Interviewer: The target is the Replicative helicase inhibitor G39P N-terminal domain-containing protein from Oscillospiraceae.

Its sequence: MTMEKIIELLAVADAYFGKPQTDESRKAISTVWAKSDLRTAPDDIAEQAFYDVIQHCKWQDKLLPDWLERIQKIQGERLMTERCMHSHRKLQKMLKARAERKLLKE

The starting nanobody: QVQLVESGGGLVQAGGSLRLSCTASGRTFGIVLMAWFRQAPGKEREFLATVLWRSGSPYYMDSVKGRFTISRDKGKNTVYLQMDSLKPEDTAVYYCTAYQDDGIARLYWGQGTQVTVSS

A model of the two together, with the target as the first chain:
Amino acid sequence: MTMEKIIELLAVADAYFGKPQTDESRKAISTVWAKSDLRTAPDDIAEQAFYDVIQHCKWQDKLLPDWLERIQKIQGERLMTERCMHSHRKLQKMLKARAERKLLKE
Amino acid sequence: QVQLVESGGGLVQAGGSLRLSCTASGRTFGIVLMAWFRQAPGKEREFLATVLWRSGSPYYMDSVKGRFTISRDKGKNTVYLQMDSLKPEDTAVYYCTAYQDDGIARLYWGQGTQVTVSS
């Protein structure tokens, strides 16, 4: 996740909870977030996961573990879908090639 | 300082639609997002939707997802809330907010606009 997106989502969290953090707290939180596995997550997945979990979060400083867990779940679901679509495209390509060979022999 | 002016509230029948507008003025540099809240009598303030100012990306709470649409016009410094399929439960004062970070983070609130949905 880019640093720009981290800062944006911190702003969303501040707005959701109705209270901006102090400058010191915002810097501390953003540093913790930037050193976490959020750093390596795609922005779209991290953003989706953030919005999925924030609705059930009572405390802003308790957000990160649930967010990271949700990121991993969405990434796993996306990878499973991509594997299924890859297998389907490979099967369709193979079936097309078999059909073309049959046509040429006839 | 940022001033927020809401408009578009009023009385509407259930199933109807309203469009709220909120225009930001003053020192508007550094607005990161704008959002809508509402508060019904005797209830706590409820976050509804936000739009990220730079990208225009919206997000919705489940209670309004599919019925409400948030959008923004950067040139007019204006955020919109299109409210469709309105229910009596949507009756509340609707507040516009802006989150500004120009080196110091601040959350600004409008005065609110009344929305009343009759059965």
């Amino acid at each position: 996740m880019t640093m720009e997106k981290i800062i944006e989502l911190l702003a969303v969290a501040d707005a959701y909870f109705g209270k901006p953090q102090t400058d010191e707290s915002r810097k501390a939180i953003s540093t913790v977030w930037a050193k976490s596995d959020l750093r390596t997550a795609p922005d779209d997945i991290a953003e989706q996961a953030f919005y999925d979990v924030i609705q059930h979060c009572k405390w802003q400083d308790k957000l990160l573990p649930d967010w990271l867990e949700r990121i991993q779940k969405i990434q796993g679901e996306r990878l499973m879908t991509e594997r299924c679509m890859h297998s389907h495209r490979k099967l369709q390509k193979m079936l097309k090639a078999r059909a073309e060979r049959k046509l040429l022999k006839e | 300082q940022v001033q927020l002016v809401e408009s578009g509230g009023g009385l509407v029948q259930a199933g109807g639609s309203l469009r709220l507008s909120c225009t930001a003025s003053g020192r508007t540099f550094g607005i990161v997002l704008m959002a809508w809240f509402r508060q019904a009598p005797g209830k706590e303030r409820e976050f509804l939707a936000t739009v990220l100012w730079r990208s225009g990306s919206p997000y919705y709470m489940d209670s309004v997802k599919g019925r409400f649409t948030i959008s923004r016009d950067k040139g007019k410094n204006t955020v919109y809330l299109q409210m469709d399929s309105l229910k009596p439960e949507d009756t509340a004062v609707y507040y516009c907010t802006a989150y500004q970070d120009d080196g110091i983070a601040r959350l600004y609130w409008g005065q609110g606009t009344q929305v009343t949905v009759s059965s």

Designer: All structures and binding effects here are computed predictions that experiments would have to confirm.

Interviewer: Numbering sequentially along each chain, would p.Tyr59Val, in the binder's CDR2, make it bind better or worse?

Designer: Neither; predicted binding is about the same, so the starting design remains the template, our best so far. Tyr59 lies against the target's Tyr51 and Gln55, hydrogen bonding to the former's backbone and to the latter. The shorter valine keeps only the packing against Tyr51, which suggests those hydrogen bonds add little.

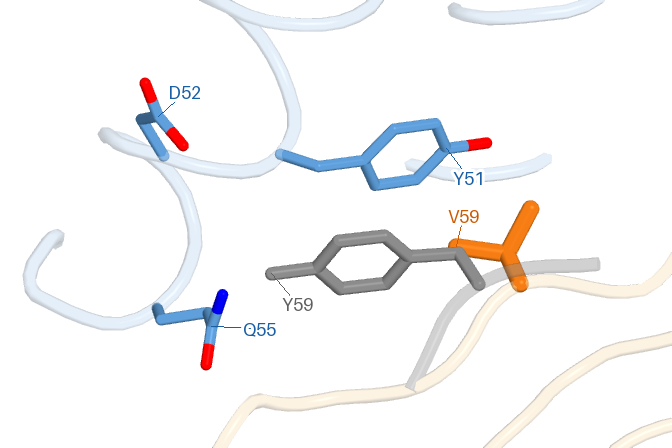
The p.Tyr59Val mutation near the target's Tyr51, Asp52 and Gln55, with the old side chain gray, the new one orange and target residues blue. The close-ups each come from a single predicted structure, whose polar contacts are dashed; the text follows the consensus of the predictions, so the two can differ.

Interviewer: Will p.Tyr99Asp, in CDR3, let the binder engage more strongly?

Designer: No, far less strongly, by prediction. Tyr99 rests against the target's Ala11 and Asp14 and hydrogen bonds to Asp14. With aspartate, no reliable binding arrangement emerges. Losing the ring and bringing a negative charge near Asp14 could both contribute.

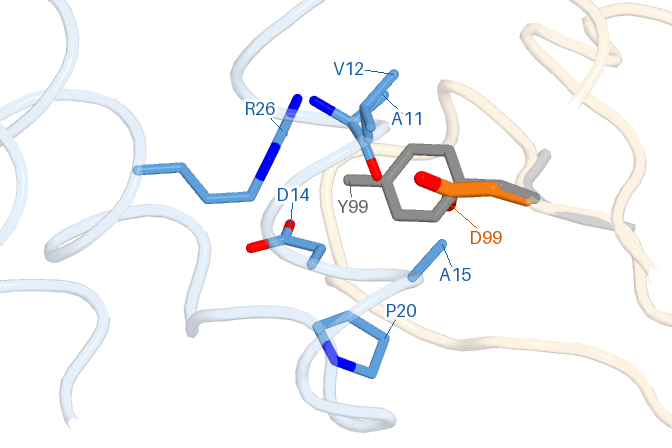
The p.Tyr99Asp variant overlaid on the template's pose, near the target's Ala11, Asp14 and Arg26.

Interviewer: Would p.Leu52His, in CDR2, outcompete the template?

Designer: No, it is expected to lose badly. Leu52 only grazes the target's Lys5, Glu8, Val12 and Glu47, yet the histidine variant cannot be placed with confidence. Such light contacts don't explain so large a drop.

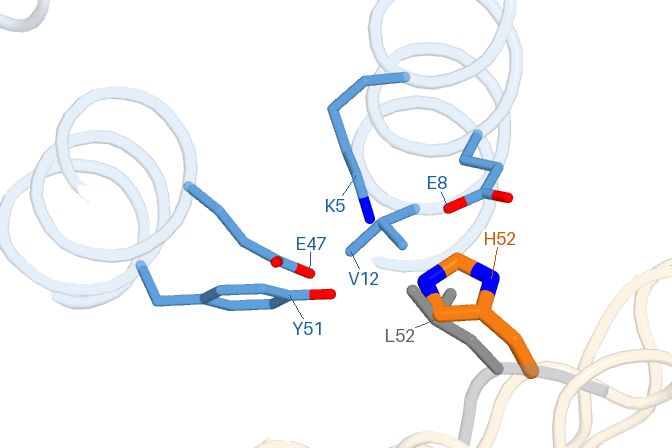
The p.Leu52His mutation near the target's Lys5, Glu8, Val12 and Glu47.

Interviewer: Does p.Asp101Glu, in CDR3, bind more tightly or more loosely?

Designer: Neither; it is modelled to bind about as well, so the template stands. Asp101 forms a salt bridge with the target's Arg26. The longer glutamate keeps it and also lies against that arginine, while the binder's Asp62 gains contact with the target's Gln55. These additions bring no clear benefit.

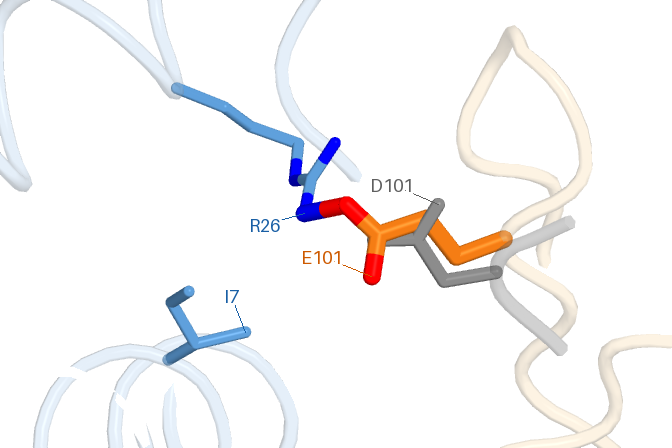
The p.Asp101Glu mutation near the target's Ile7 and Arg26.

Interviewer: Is p.Tyr99His better or worse than the template?

Designer: Far worse in the predictions, with no dependable pose. Histidine is aromatic and can hydrogen bond, but it is shorter than tyrosine. It may be unable to cover the target's Ala11 and reach Asp14 together.

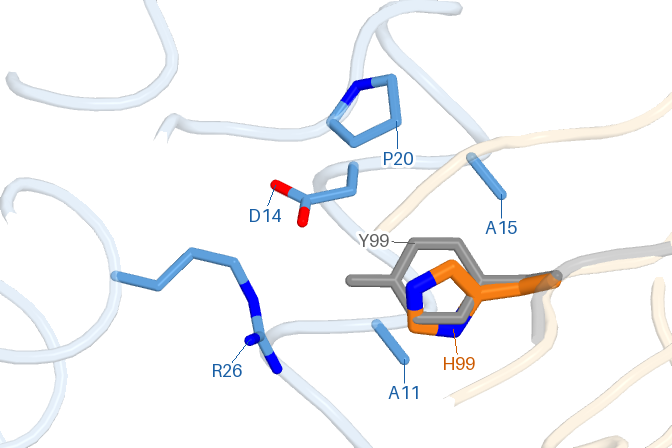
The p.Tyr99His variant overlaid on the template's pose, near the target's Ala11, Asp14 and Ala15.

Interviewer: Will p.Leu33Phe, in CDR1, strengthen engagement?

Designer: No, predicted binding is weaker. Leu33 sits against Ala11, Val12 and Ala15, a nonpolar patch on a target helix. Phenylalanine is also nonpolar, but leaves the binding arrangement uncertain. Its larger, rigid ring may not fit where leucine does.

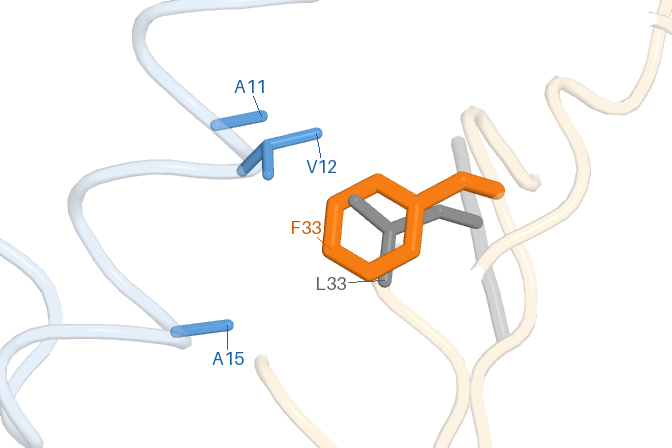
The p.Leu33Phe mutation near the target's Ala11, Val12 and Ala15.

Interviewer: Would p.Thr50Ala, in CDR2, win the target from the template?

Designer: No, it would probably lose by a wide margin, and the model finds no convincing placement. Thr50 just brushes the target's Val12 and Tyr51, which hardly accounts for that. Its hydroxyl and branched shape might support the binder's own structure, but that is a guess.

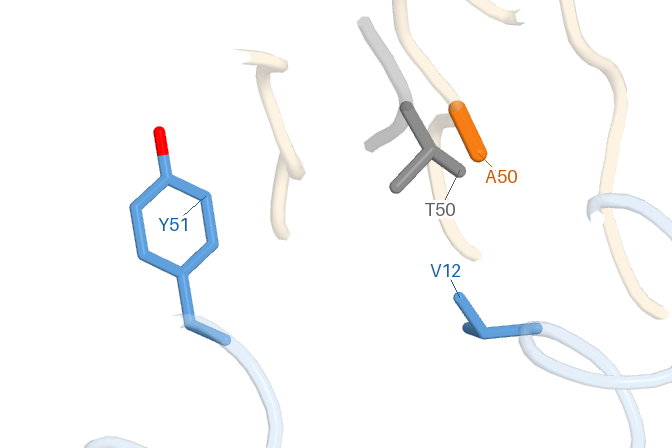
The p.Thr50Ala mutation near the target's Val12 and Tyr51.

Interviewer: Is binding tighter or looser with p.Tyr59Arg?

Designer: Tighter, as predicted, and this becomes the template. Arginine gives up tyrosine's hydrogen bonds and its contact with the target's Gln55, but stays against Tyr51 and forms a salt bridge with Glu47. The binder's Asp62 also settles against Gln55. Since valine kept the Tyr51 contact without helping, the new charge pairing is the likely gain.

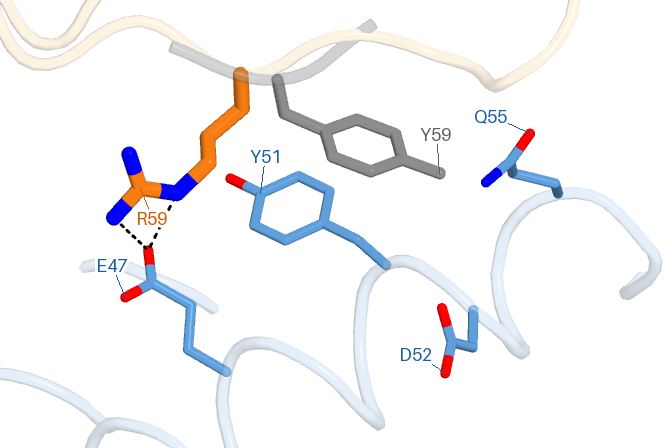
The p.Tyr59Arg mutation near the target's Glu47, Tyr51 and Gln55.

Interviewer: Would p.Arg59Lys bind better or worse than this template?

Designer: Neither; the computed result is about the same, and Arg59 stays. Lysine preserves both the salt bridge to the target's Glu47 and the contact with Tyr51. A long, positively charged side chain seems to be what matters.

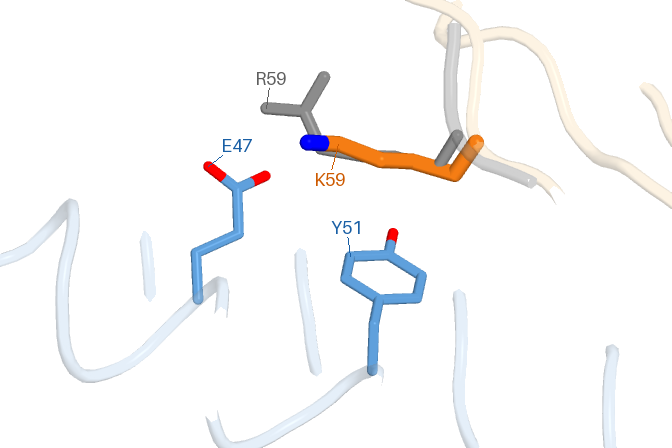
The p.Arg59Lys mutation near the target's Glu47 and Tyr51.

Interviewer: Will p.Asp101Leu give a stronger hold?

Designer: Yes, the predicted hold is stronger, and Leu101 joins Arg59 in the template. The salt bridge to the target's Arg26 gives way to packing against that residue, and the binder's Tyr99 gains contact with the target's Pro20. Arginine has a hydrocarbon stem that leucine can cover. That may be worth more than a salt bridge here, because pairing charges means shedding their bound water.

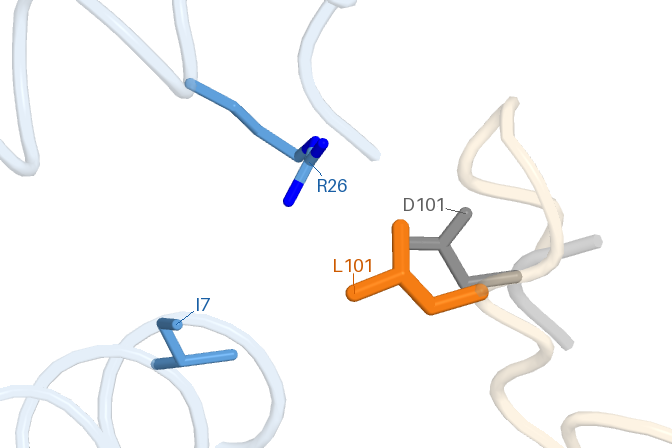
The p.Asp101Leu mutation near the target's Ile7 and Arg26.

Interviewer: Could p.Tyr99Phe outcompete the template?

Designer: No, it is predicted to fall far behind, without a trustworthy pose. Tyr99 now touches the target's Ala11, Asp14 and Pro20. Phenylalanine removes only the hydroxyl, which points to the hydrogen bond with Asp14 as important. Together with aspartate and histidine, it suggests the site needs a hydrogen bond donor at tyrosine's full reach.

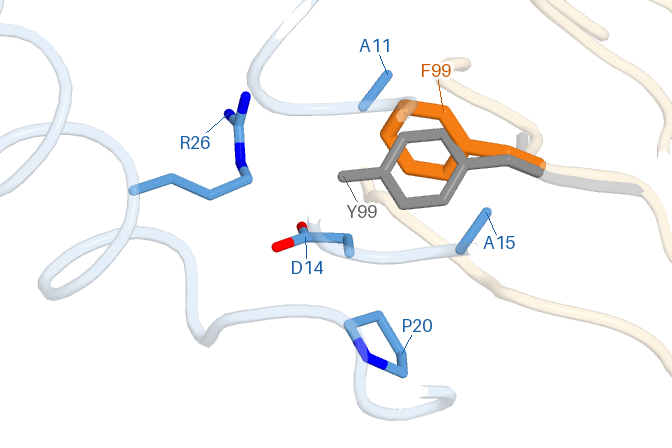
The p.Tyr99Phe variant overlaid on the template's pose, near the target's Ala11, Asp14 and Pro20.

Interviewer: On the current template, does p.Leu33Phe tighten or loosen binding?

Designer: It loosens predicted binding greatly, and again the pose is uncertain. Leu33 still meets the target's Ala11, Val12 and Ala15. The mutations at binder positions 59 and 101 apparently make no room for a ring here.

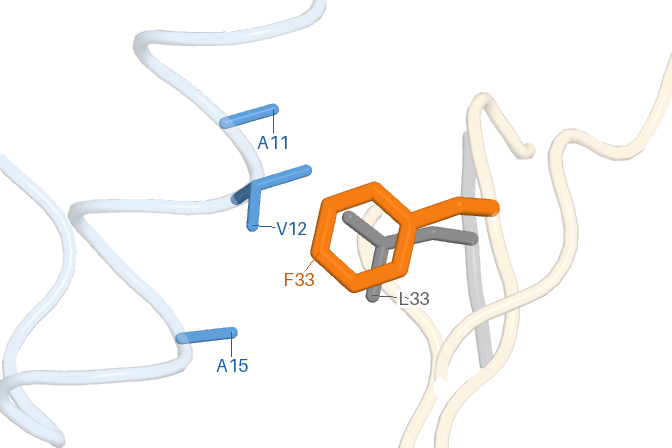
The p.Leu33Phe mutation on the updated template, near the target's Ala11, Val12 and Ala15.

Interviewer: Is p.Leu52Tyr a better or worse binder?

Designer: Better, according to the model, so Tyr52 is carried forward. Where leucine merely skims the target's Glu8, Val12 and Glu47, tyrosine nestles against them and hydrogen bonds to Glu47 and Tyr51. It plausibly fills underused space while satisfying polar neighbors.

The interface shifts too. The binder's Val32 gains contact with the target's Glu8, while its Leu33, Phe37 and Tyr99 lose touch with the target's Ala15, Tyr16 and Pro20, respectively. The binder's Arg59 also ends up near the target's like-charged Lys5.

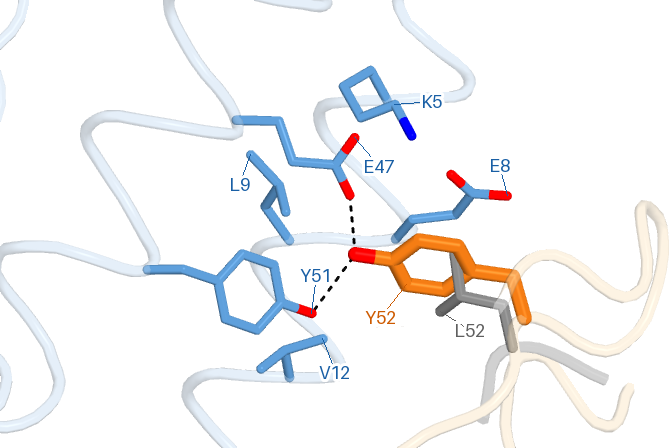
The p.Leu52Tyr mutation near the target's Glu8, Val12, Glu47 and Tyr51.

Interviewer: Will p.Tyr52Gln engage the target more strongly?

Designer: No, about as strongly in the predictions, so Tyr52 remains. Glutamine keeps only the contact with the target's Glu8. The binder's Phe37 and Tyr99 regain the target's Tyr16 and Pro20, but its Val32 loses Glu8 and Ala11, and its Arg54 loses a salt bridge to the target's Glu4. These shifts may offset each other, and tyrosine's hydrogen bonds appear not to be indispensable.

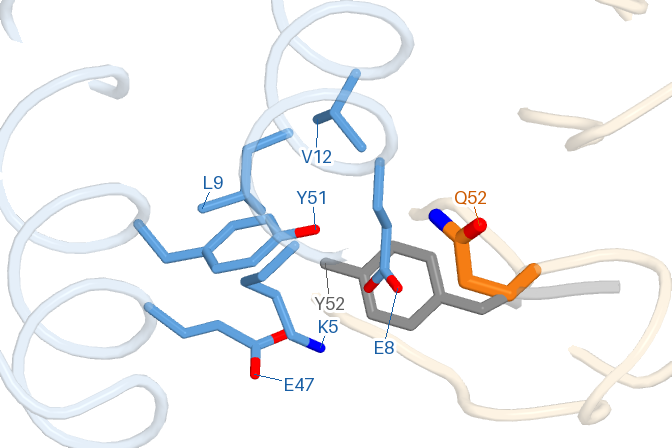
The p.Tyr52Gln mutation near the target's Glu8, Val12, Glu47 and Tyr51.

Interviewer: Would p.Arg59Tyr outcompete the template?

Designer: No, it is expected to lose heavily. The restored tyrosine lies against the target's Glu47 and Tyr51 and hydrogen bonds to Gln48, and the binder's Thr50 gains contact with Tyr51. The like-charge pairing with the target's Lys5 disappears, but so does the salt bridge to Glu47. That bridge seems to outweigh the rest.

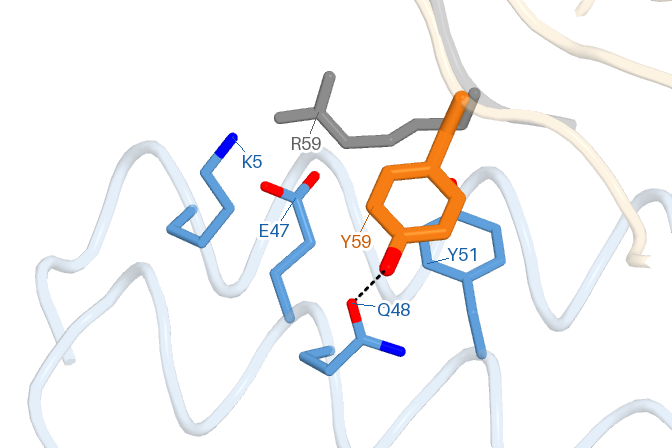
The p.Arg59Tyr mutation near the target's Lys5, Glu47, Gln48 and Tyr51.

Interviewer: Does p.Leu107Ile, in CDR3, bind more tightly or more loosely?

Designer: Much more loosely, by prediction, with no reliable placement. Leu107 fits against the target's Ala15, Gly18 and Pro20, where a helix gives way to a loop. Isoleucine is the same size but branches nearer the backbone, so shape probably matters as well as hydrophobicity.

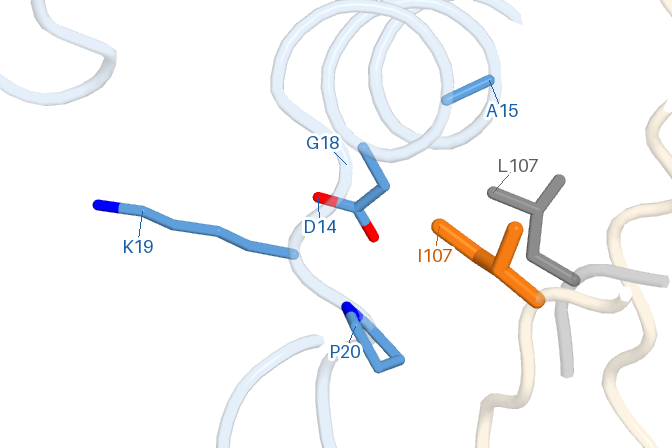
The p.Leu107Ile mutation near the target's Ala15, Gly18 and Pro20.

Interviewer: Would p.Tyr52Arg bind better or worse?

Designer: Far worse in the model, which cannot settle on a pose. The target's Glu8 and Glu47 might seem to invite arginine, but it replaces a ring that covers Val12 and hydrogen bonds to Glu47 and Tyr51. Since glutamine is tolerated, losing the ring is unlikely to be the whole cause. An added positive charge near the target's Lys5 and the binder's Arg59 may be unwelcome.

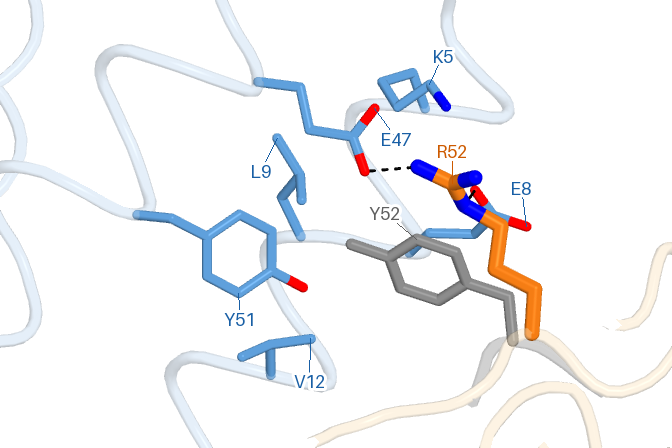
The p.Tyr52Arg mutation near the target's Lys5, Glu8, Val12 and Glu47.

Interviewer: Which design comes out best overall?

Designer: The one with p.Leu52Tyr/p.Tyr59Arg/p.Asp101Leu. It is predicted to bind far better than the starting nanobody, though confidence in its interface is moderate.

Its sequence: QVQLVESGGGLVQAGGSLRLSCTASGRTFGIVLMAWFRQAPGKEREFLATVYWRSGSPRYMDSVKGRFTISRDKGKNTVYLQMDSLKPEDTAVYYCTAYQLDGIARLYWGQGTQVTVSS

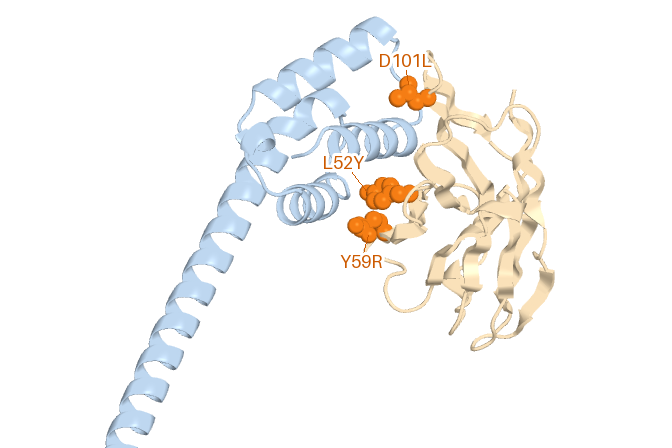
The whole final complex, with the target pale blue, the binder pale orange and side chains that differ from the start as orange spheres.

Interviewer: What does this target want from a binder?

Designer: The predictions favor closely fitted side chains along the target's Ala11 to Pro20 stretch: leucine at binder position 33 against Ala11 and Val12, leucine at 107 against Ala15, Gly18 and Pro20, and tyrosine at 99 bonding to Asp14. They favor arginine or lysine at 59 to pair with the target's Glu47, tyrosine or glutamine at 52 beside Glu8, and leucine over an acid at 101 against Arg26. The binder's Val32, Phe47, Arg54, Met61 and Asp62 also contact the target, but their preferences are untested.

The predictions argue against phenylalanine at 33, alanine replacing Thr50, histidine or arginine at 52, an uncharged residue at 59, aspartate, histidine or phenylalanine at 99, and isoleucine at 107.